Client: The flagellar export chaperone FliS from Actinomycetes presents helices where greasy side chains lie beside charged ones. How does a nanobody cover the first kind while accommodating the second?

The target is: MNANVRQTYLGASVTTASPERLVVMLYQRLVLDLQRGRDAQAAGEREAAHTHLLHAQDIVMELRTSLRTDAWSGALALASLYDWMHTQLVLANTRCDVAMTEHVLALAEQLCDTWREAALQAAG

The starting nanobody is: EVQLVESGGGLVQPGGSLRLSCAASGFTVSVALISWVRQAPGKGLEWIGRIFFEGDTDYNPSLKSLVTISRDNSKNTLYLQMNSLRAEDTATYYCARHSVYSGRMDYWGQGTTVTVSS

Co-folded model of the target and the binder:
Amino acid sequence: MNANVRQTYLGASVTTASPERLVVMLYQRLVLDLQRGRDAQAAGEREAAHTHLLHAQDIVMELRTSLRTDAWSGALALASLYDWMHTQLVLANTRCDVAMTEHVLALAEQLCDTWREAALQAAG
Amino acid sequence: EVQLVESGGGLVQPGGSLRLSCAASGFTVSVALISWVRQAPGKGLEWIGRIFFEGDTDYNPSLKSLVTISRDNSKNTLYLQMNSLRAEDTATYYCARHSVYSGRMDYWGQGTTVTVSS
């Protein structure tokens, strides 16, 4: 990081969330979107399901495009998982497939737990 | 392809107001963390403020009373409203997306230039 960018960060240090917390916030919202999407699909509420599942796709894309695949040894595998999740969510939405949504939700919950554990360790 | 394009810069008189735009493509602004930053000629970067996923904002305390950050999710666009402009606000203004993993600004626009002069 060049000195000017570091100086800018130091001059505006108030209220900045830790990087670990930012990822957890996105995962928590992803889980919420998937829960709402699943419930809307089960209730036959196609427009609501579409809204929630599109937002979930946006979150998966944000997590994907923020990830540097050379950042650590597992990053490439995680990038592939995000690509798979995005594809599944597109299909779950277009096919109105509750089971596909539930599968991605279970995975998102596991990922959320994993990142939450990592954030607690970094803080402790 | 992640891209950010700033616009709305130009010449404005002291005391005037200006709204800058940051049009995003390749990602969705409502799930991103995006900052406005400026660089006066021959000076370093100065962080202006940031908008969070849920719409909350935080600002450089020295600029807080002069600026407002907002967004229009339907246009995938961020705004910087600046009021009571002074000569020292002359700068190139950038929007930049933060990586949620590192917190650092990883994608920058080309910038839009604001000149405050009588």

Consultant: We can compare each trial with the reference, the best design so far. Every structure and outcome here is computed, and none is measured. Numbering is sequential along each chain, with no antibody scheme.

Client: What comes of tyrosine in place of both Phe52 in the binder's CDR2 and Arg97 in CDR3, with leucine in place of Gly103?

Consultant: Phe52 has no steady contact. Arg97 forms a salt bridge with target Glu62 and hydrogen-bonds to Thr65, while Gly103 grazes target Pro19. The variant is a better predicted binder and becomes the reference. In a shifted pose, Tyr52 meets target Leu22, Leu103 covers Pro19, and Tyr97 hydrogen-bonds to target Glu62 and Ser66. Added burial may help, though no change earns individual credit.

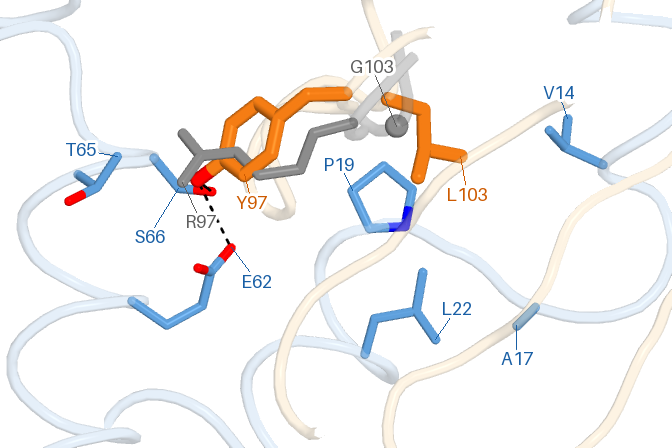
Tyrosine in place of Arg97 and leucine in place of Gly103 (old gray, new orange), with target Pro19, Glu62 and Ser66 (blue). Only one of the repeated predictions is pictured each time, with dashes for its possible hydrogen bonds; the description keeps to bonds found in a majority of the models.

Client: And glutamate in place of Leu33 in CDR1, with methionine in place of Leu103?

Consultant: Leu33 brushes target Leu22, and Leu103 rests on Pro19. The calculation strongly disfavors the pair. The pose moves and Met103 adds target Gly11, but Glu33 puts a charge beside greasy Leu22, a plausible cost.

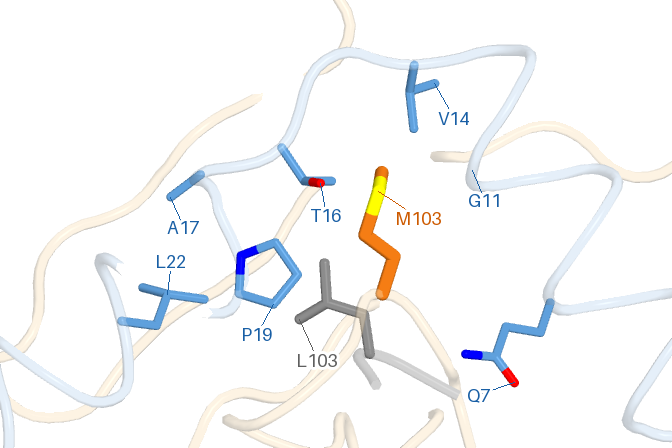
Methionine in place of Leu103, near target Gly11 and Pro19.

Client: What about valine in place of Ser102 in CDR3?

Consultant: Ser102 hardly reaches target Pro19. This is a poorer predicted binder. Valine's contact is equally faint, so the contacts leave the result unexplained.

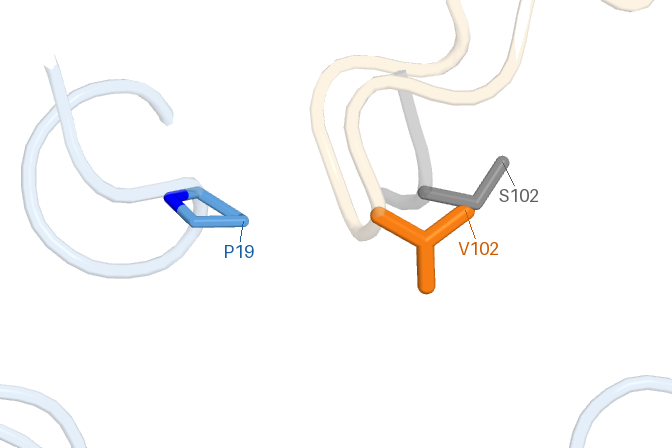
Valine in place of Ser102, beside target Pro19.

Client: Tyrosine in place of Arg50 in CDR2, glycine in place of Ser99 and leucine in place of Asp106 in CDR3?

Consultant: Ser99 hydrogen-bonds to the target's Ser66 backbone. Arg50 skims target Leu10 and Ser13, and Asp106 skims Arg68. The set is predicted to be very damaging. Tyr50 meets target Thr15, the pose shifts, and binder positions 99 and 100 lose their bonds to Ser66, perhaps loosening the loop.

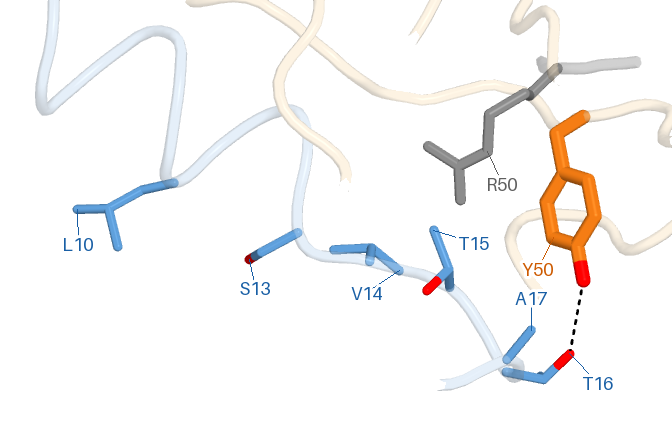
Tyrosine in place of Arg50, near target Ser13 and Thr15.

Client: How about leucine in place of Thr28 in CDR1, glutamine in place of Tyr52 and arginine in place of Ser99?

Consultant: The originals contact target Asp58, Leu22 and Ser66, respectively. The result is a far poorer predicted binder, with no reliable pose to interpret.

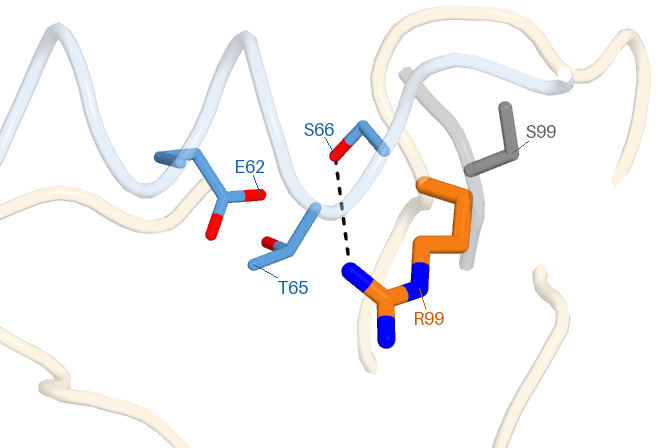
Arginine in place of Ser99, with target Glu62, Thr65 and Ser66.

Client: Serine in place of Tyr97, with glycine in place of Asp106?

Consultant: Tyr97 lies against target Glu62 and Thr65, and Asp106 grazes Arg68. This is heavily disfavored. The nanobody's placement becomes uncertain, possibly through losing the ring's packing and hydrogen bonds.

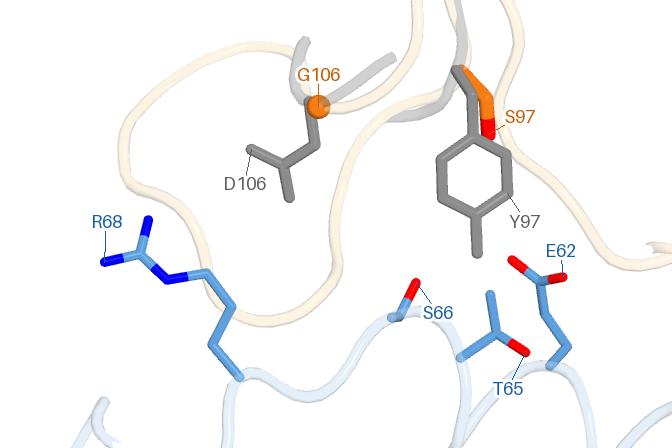
Serine in place of Tyr97 and glycine in place of Asp106, overlaid on the reference pose near target Glu62 and Arg68.

Client: And tyrosine in place of Leu33, with proline in place of Tyr97?

Consultant: Leu33 lightly touches target Leu22, while Tyr97 bonds to Glu62 and Ser66. The predicted damage is large, and no dependable pose emerges. Proline may distort the base of CDR3, but its effect is not isolated.

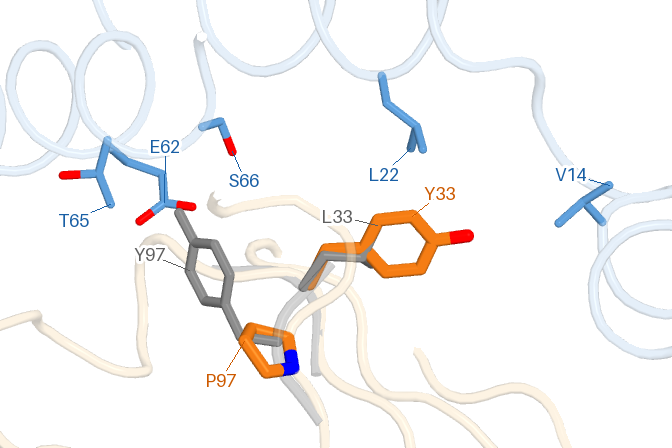
Tyrosine in place of Leu33 and proline in place of Tyr97, overlaid on the reference pose near target Leu22 and Glu62.

Client: Histidine in place of Ala32, isoleucine in place of Glu54 and threonine in place of the binder's Asp58?

Consultant: These CDR1 and CDR2 residues only brush target Glu62, Met25 and Ser13, respectively. The calculation strongly disfavors the variant and cannot place it confidently. Such light contacts do not explain why.

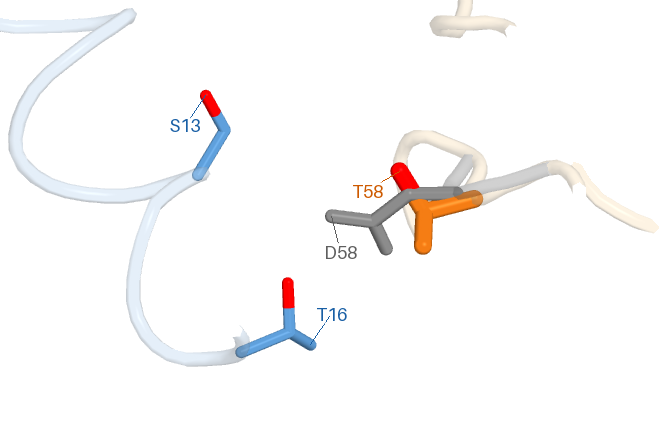
Threonine in place of binder Asp58, overlaid on the reference pose near target Ser13 and Thr16.

Client: What of alanine in place of Ser102 and valine in place of Leu103?

Consultant: Ser102 grazes target Pro19, and Leu103 presses on it. This is a much poorer predicted binder. Val103 keeps Pro19, but binder Val100 loses target Leu22, suggesting a less snug loop.

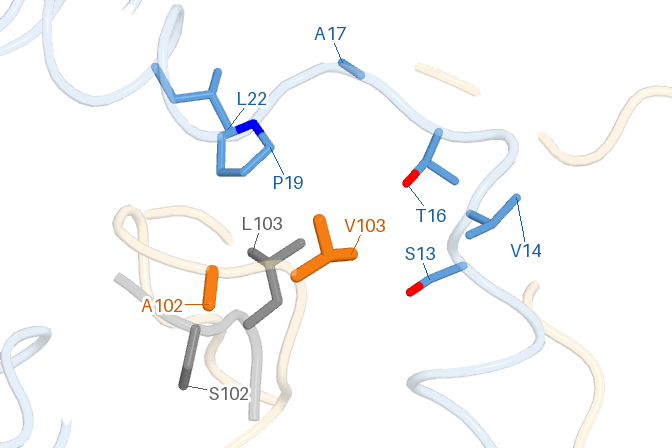
Alanine in place of Ser102 and valine in place of Leu103, near target Pro19 and Leu22.

Client: Phenylalanine in place of Tyr101 and glutamate in place of Arg104, both in CDR3?

Consultant: Tyr101 sits among target Val23, Leu63, Ser66, Leu67 and Trp115, hydrogen-bonding to Tyr82 and the Leu63 backbone. Arg104 lies near the target's like-charged Arg68. The pair is predicted to be advantageous and is carried forward. Phe101 fills the same pocket without those bonds, and Glu104 just reaches Arg68. Relief of repulsion is a likely contributor, though the two changes are not separated.

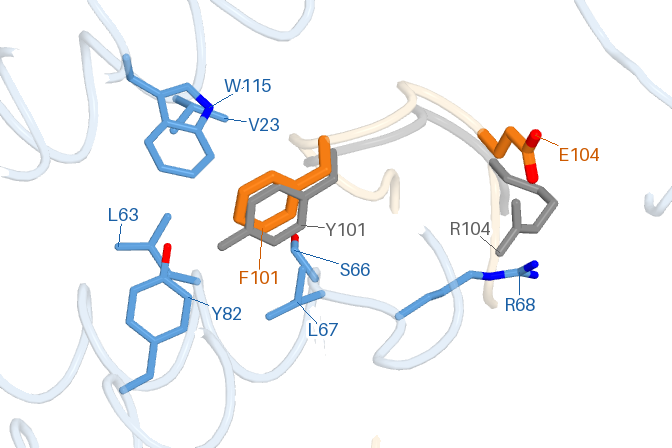
Phenylalanine in place of Tyr101 and glutamate in place of Arg104, with target Arg68, Tyr82 and Trp115.

Client: Lysine in place of Phe27 in CDR1, arginine in place of Tyr97 and methionine in place of Leu103?

Consultant: Phe27 skims target Glu62, Tyr97 bonds to Glu62 and Ser66, and Leu103 covers Pro19 and Leu22. The combination is strongly disfavored. Lys27 and Arg97 both pair with Glu62, and Met103 keeps leucine's partners. However, position 97 loses Ser66, and binder Asp106 loses the salt bridge it now makes with Arg68. The new ion pairs apparently fail to compensate.

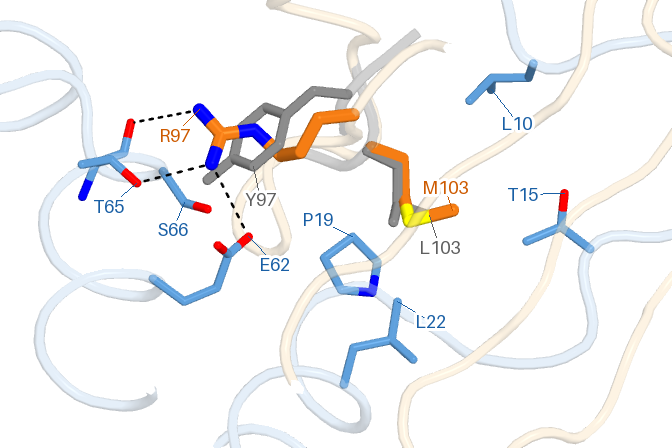
Arginine in place of Tyr97 and methionine in place of Leu103, near target Glu62 and Pro19.

Client: And leucine in place of His98, with tryptophan in place of Leu103?

Consultant: His98 brushes target Ser66, while Leu103 lies on Pro19 and Leu22. Predicted binding is far poorer. Leu98 has no steady partner, although Trp103 spreads onto target Leu10, Ala17 and Ser18. Histidine may support the loop's shape, or tryptophan may fit awkwardly.

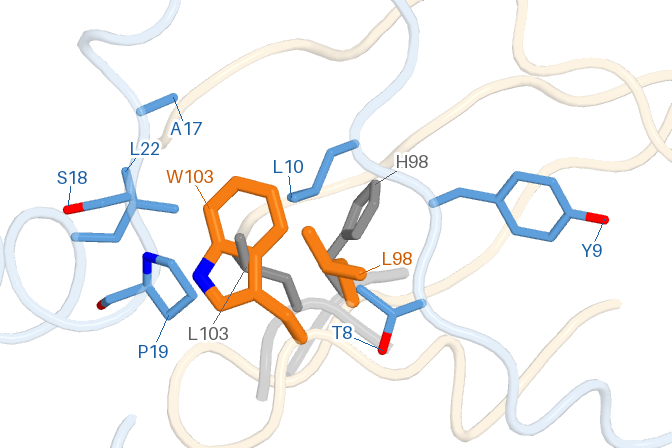
Leucine in place of His98 and tryptophan in place of Leu103, near target Leu10, Pro19 and Leu22.

Client: Valine in place of Thr28, arginine in place of Ser102 and threonine in place of Asp106?

Consultant: Thr28 rests on target Asp58, Ser102 grazes Pro19, and Asp106 pairs with Arg68. The calculation disfavors this set. Val28 keeps its contact, while Arg102 and Thr106 touch the target only lightly. Losing the salt bridge without replacement packing may matter.

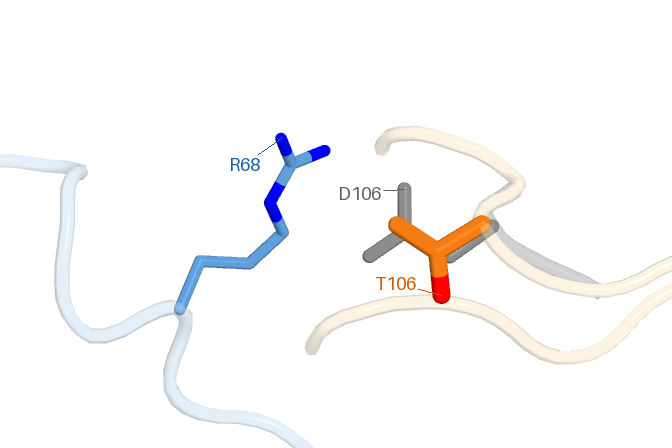
Threonine in place of Asp106, beside target Arg68.

Client: What about methionine in place of Asp106?

Consultant: Asp106 holds that same salt bridge to target Arg68. The change is favored by the calculation and joins the reference. Met106 lies against target Ser66 and Arg68, so its long, flexible side chain seems to repay the lost ion pair through packing.

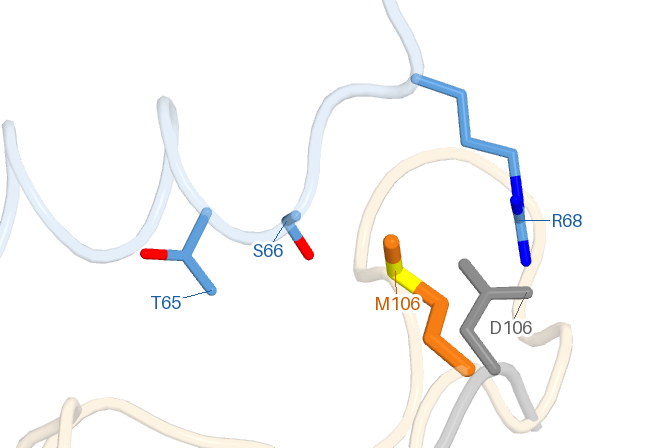
Methionine in place of Asp106, near target Ser66 and Arg68.

Client: Arginine in place of Val31, tryptophan in place of Phe53 and leucine in place of His98?

Consultant: Val31 in CDR1 contacts target Asp58, Ile59 and Glu62. Phe53 in CDR2 covers target Leu22, Met25 and Leu26, and His98 skims Tyr9 and Ser66. The trio is predicted to be very damaging. Crowding is conceivable, but there is no trustworthy pose to confirm it.

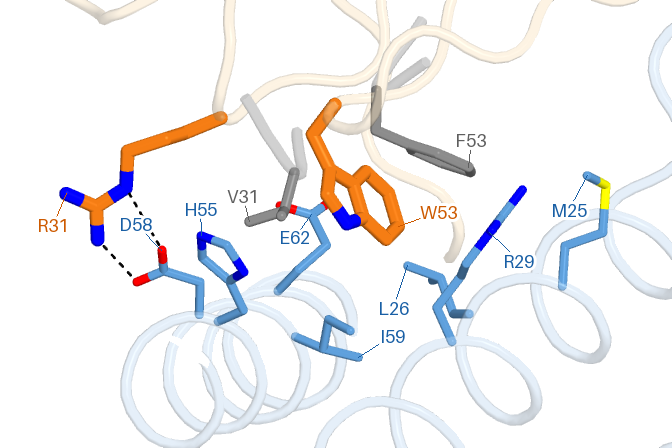
Arginine in place of Val31 and tryptophan in place of Phe53, with target Met25, Leu26 and Ile59.

Client: Asparagine in place of Tyr97, with tyrosine in place of Ser99?

Consultant: Both originals bond to the target's Ser66 backbone, and Tyr97 also engages Glu62 and Thr65. This makes a far poorer predicted binder. Tyr99 leans on Ser66 and Arg68, but Asn97 has no lasting contact. The lost hydrogen bonds probably contribute.

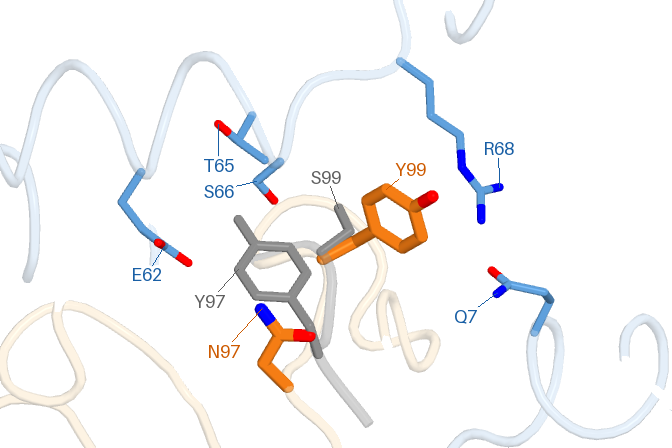
Asparagine in place of Tyr97 and tyrosine in place of Ser99, near target Glu62, Ser66 and Arg68.

Client: And asparagine in place of Ser99, with isoleucine in place of Val100?

Consultant: Both bond to target Ser66, and Val100 nestles against Leu22, Val23 and Leu26. The pair is disfavored. Those bonds survive, but Ile100 loses Leu26, binder Phe101 loses target Tyr82, and binder Tyr97 and Met106 lose contacts with Ser66. Extra bulk may unseat the loop.

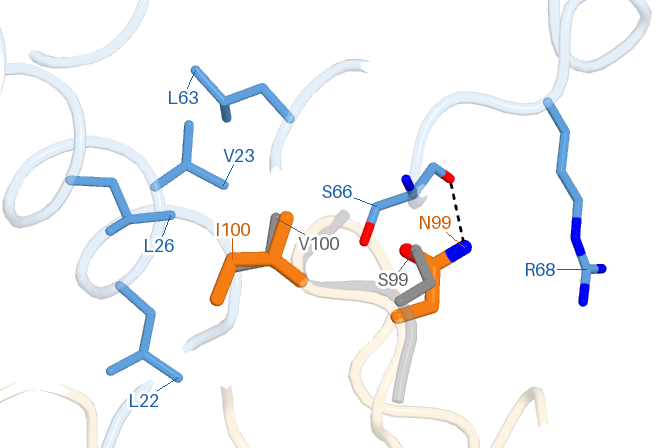
Asparagine in place of Ser99 and isoleucine in place of Val100, near target Val23, Leu26 and Ser66.

Client: Tyrosine in place of Ala32, with threonine in place of Phe53?

Consultant: Ala32 grazes target Glu62, and Phe53 covers Leu22, Met25 and Leu26. The calculation heavily disfavors this variant and leaves its pose unresolved. Losing the aromatic cover or crowding position 32 could be responsible.

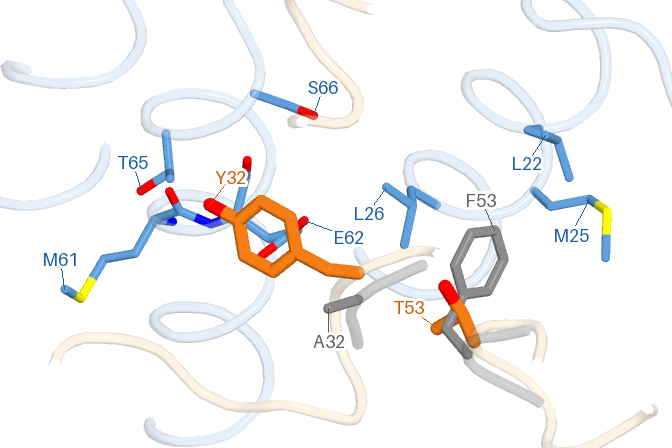
Tyrosine in place of Ala32 and threonine in place of Phe53, overlaid on the reference pose near target Met25 and Glu62.

Client: Which design comes out best?

Consultant: The one carrying Tyr52, Tyr97, Phe101, Leu103, Glu104 and Met106. It is a far better predicted binder than the start, with a confidently modelled interface.

Its sequence is: EVQLVESGGGLVQPGGSLRLSCAASGFTVSVALISWVRQAPGKGLEWIGRIYFEGDTDYNPSLKSLVTISRDNSKNTLYLQMNSLRAEDTATYYCAYHSVFSLEMMYWGQGTTVTVSS

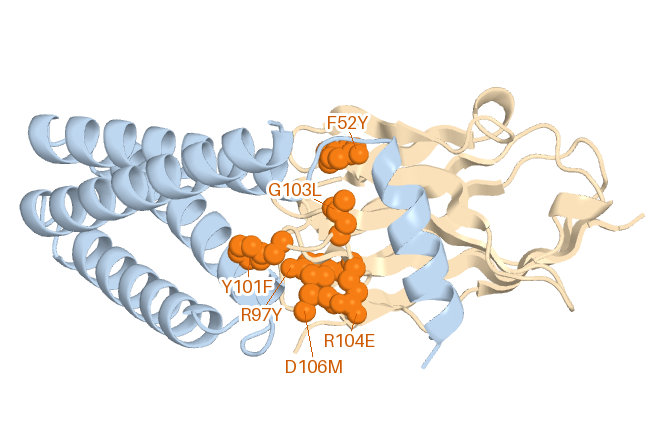
The final complex, with the target pale blue, the binder pale orange and side chains differing from the start as orange spheres.

Client: So what does this target want from a binder?

Consultant: The predictions favor closely fitted nonpolar side chains: binder Phe101 in the pocket lined by target Leu63, Tyr82 and Trp115, binder Val100 and Phe53 over target Leu22 and Leu26, and binder Leu103 on target Pro19. Binder Tyr52 and Val31 extend this packing.

Along the polar edge, they favor binder Tyr97 hydrogen-bonding to target Glu62 and Ser66, with a small Ser99 also holding the Ser66 backbone. Target Arg68 is best served by a salt bridge from binder Glu104 and packing from Met106.

They disfavor valine at binder position 102 and combinations that replace Tyr97, Ser99, Phe53 or Leu103, although grouped changes leave individual blame uncertain. They also caution against adding bulk or ion pairs at the expense of CDR3's fit around target Ser66.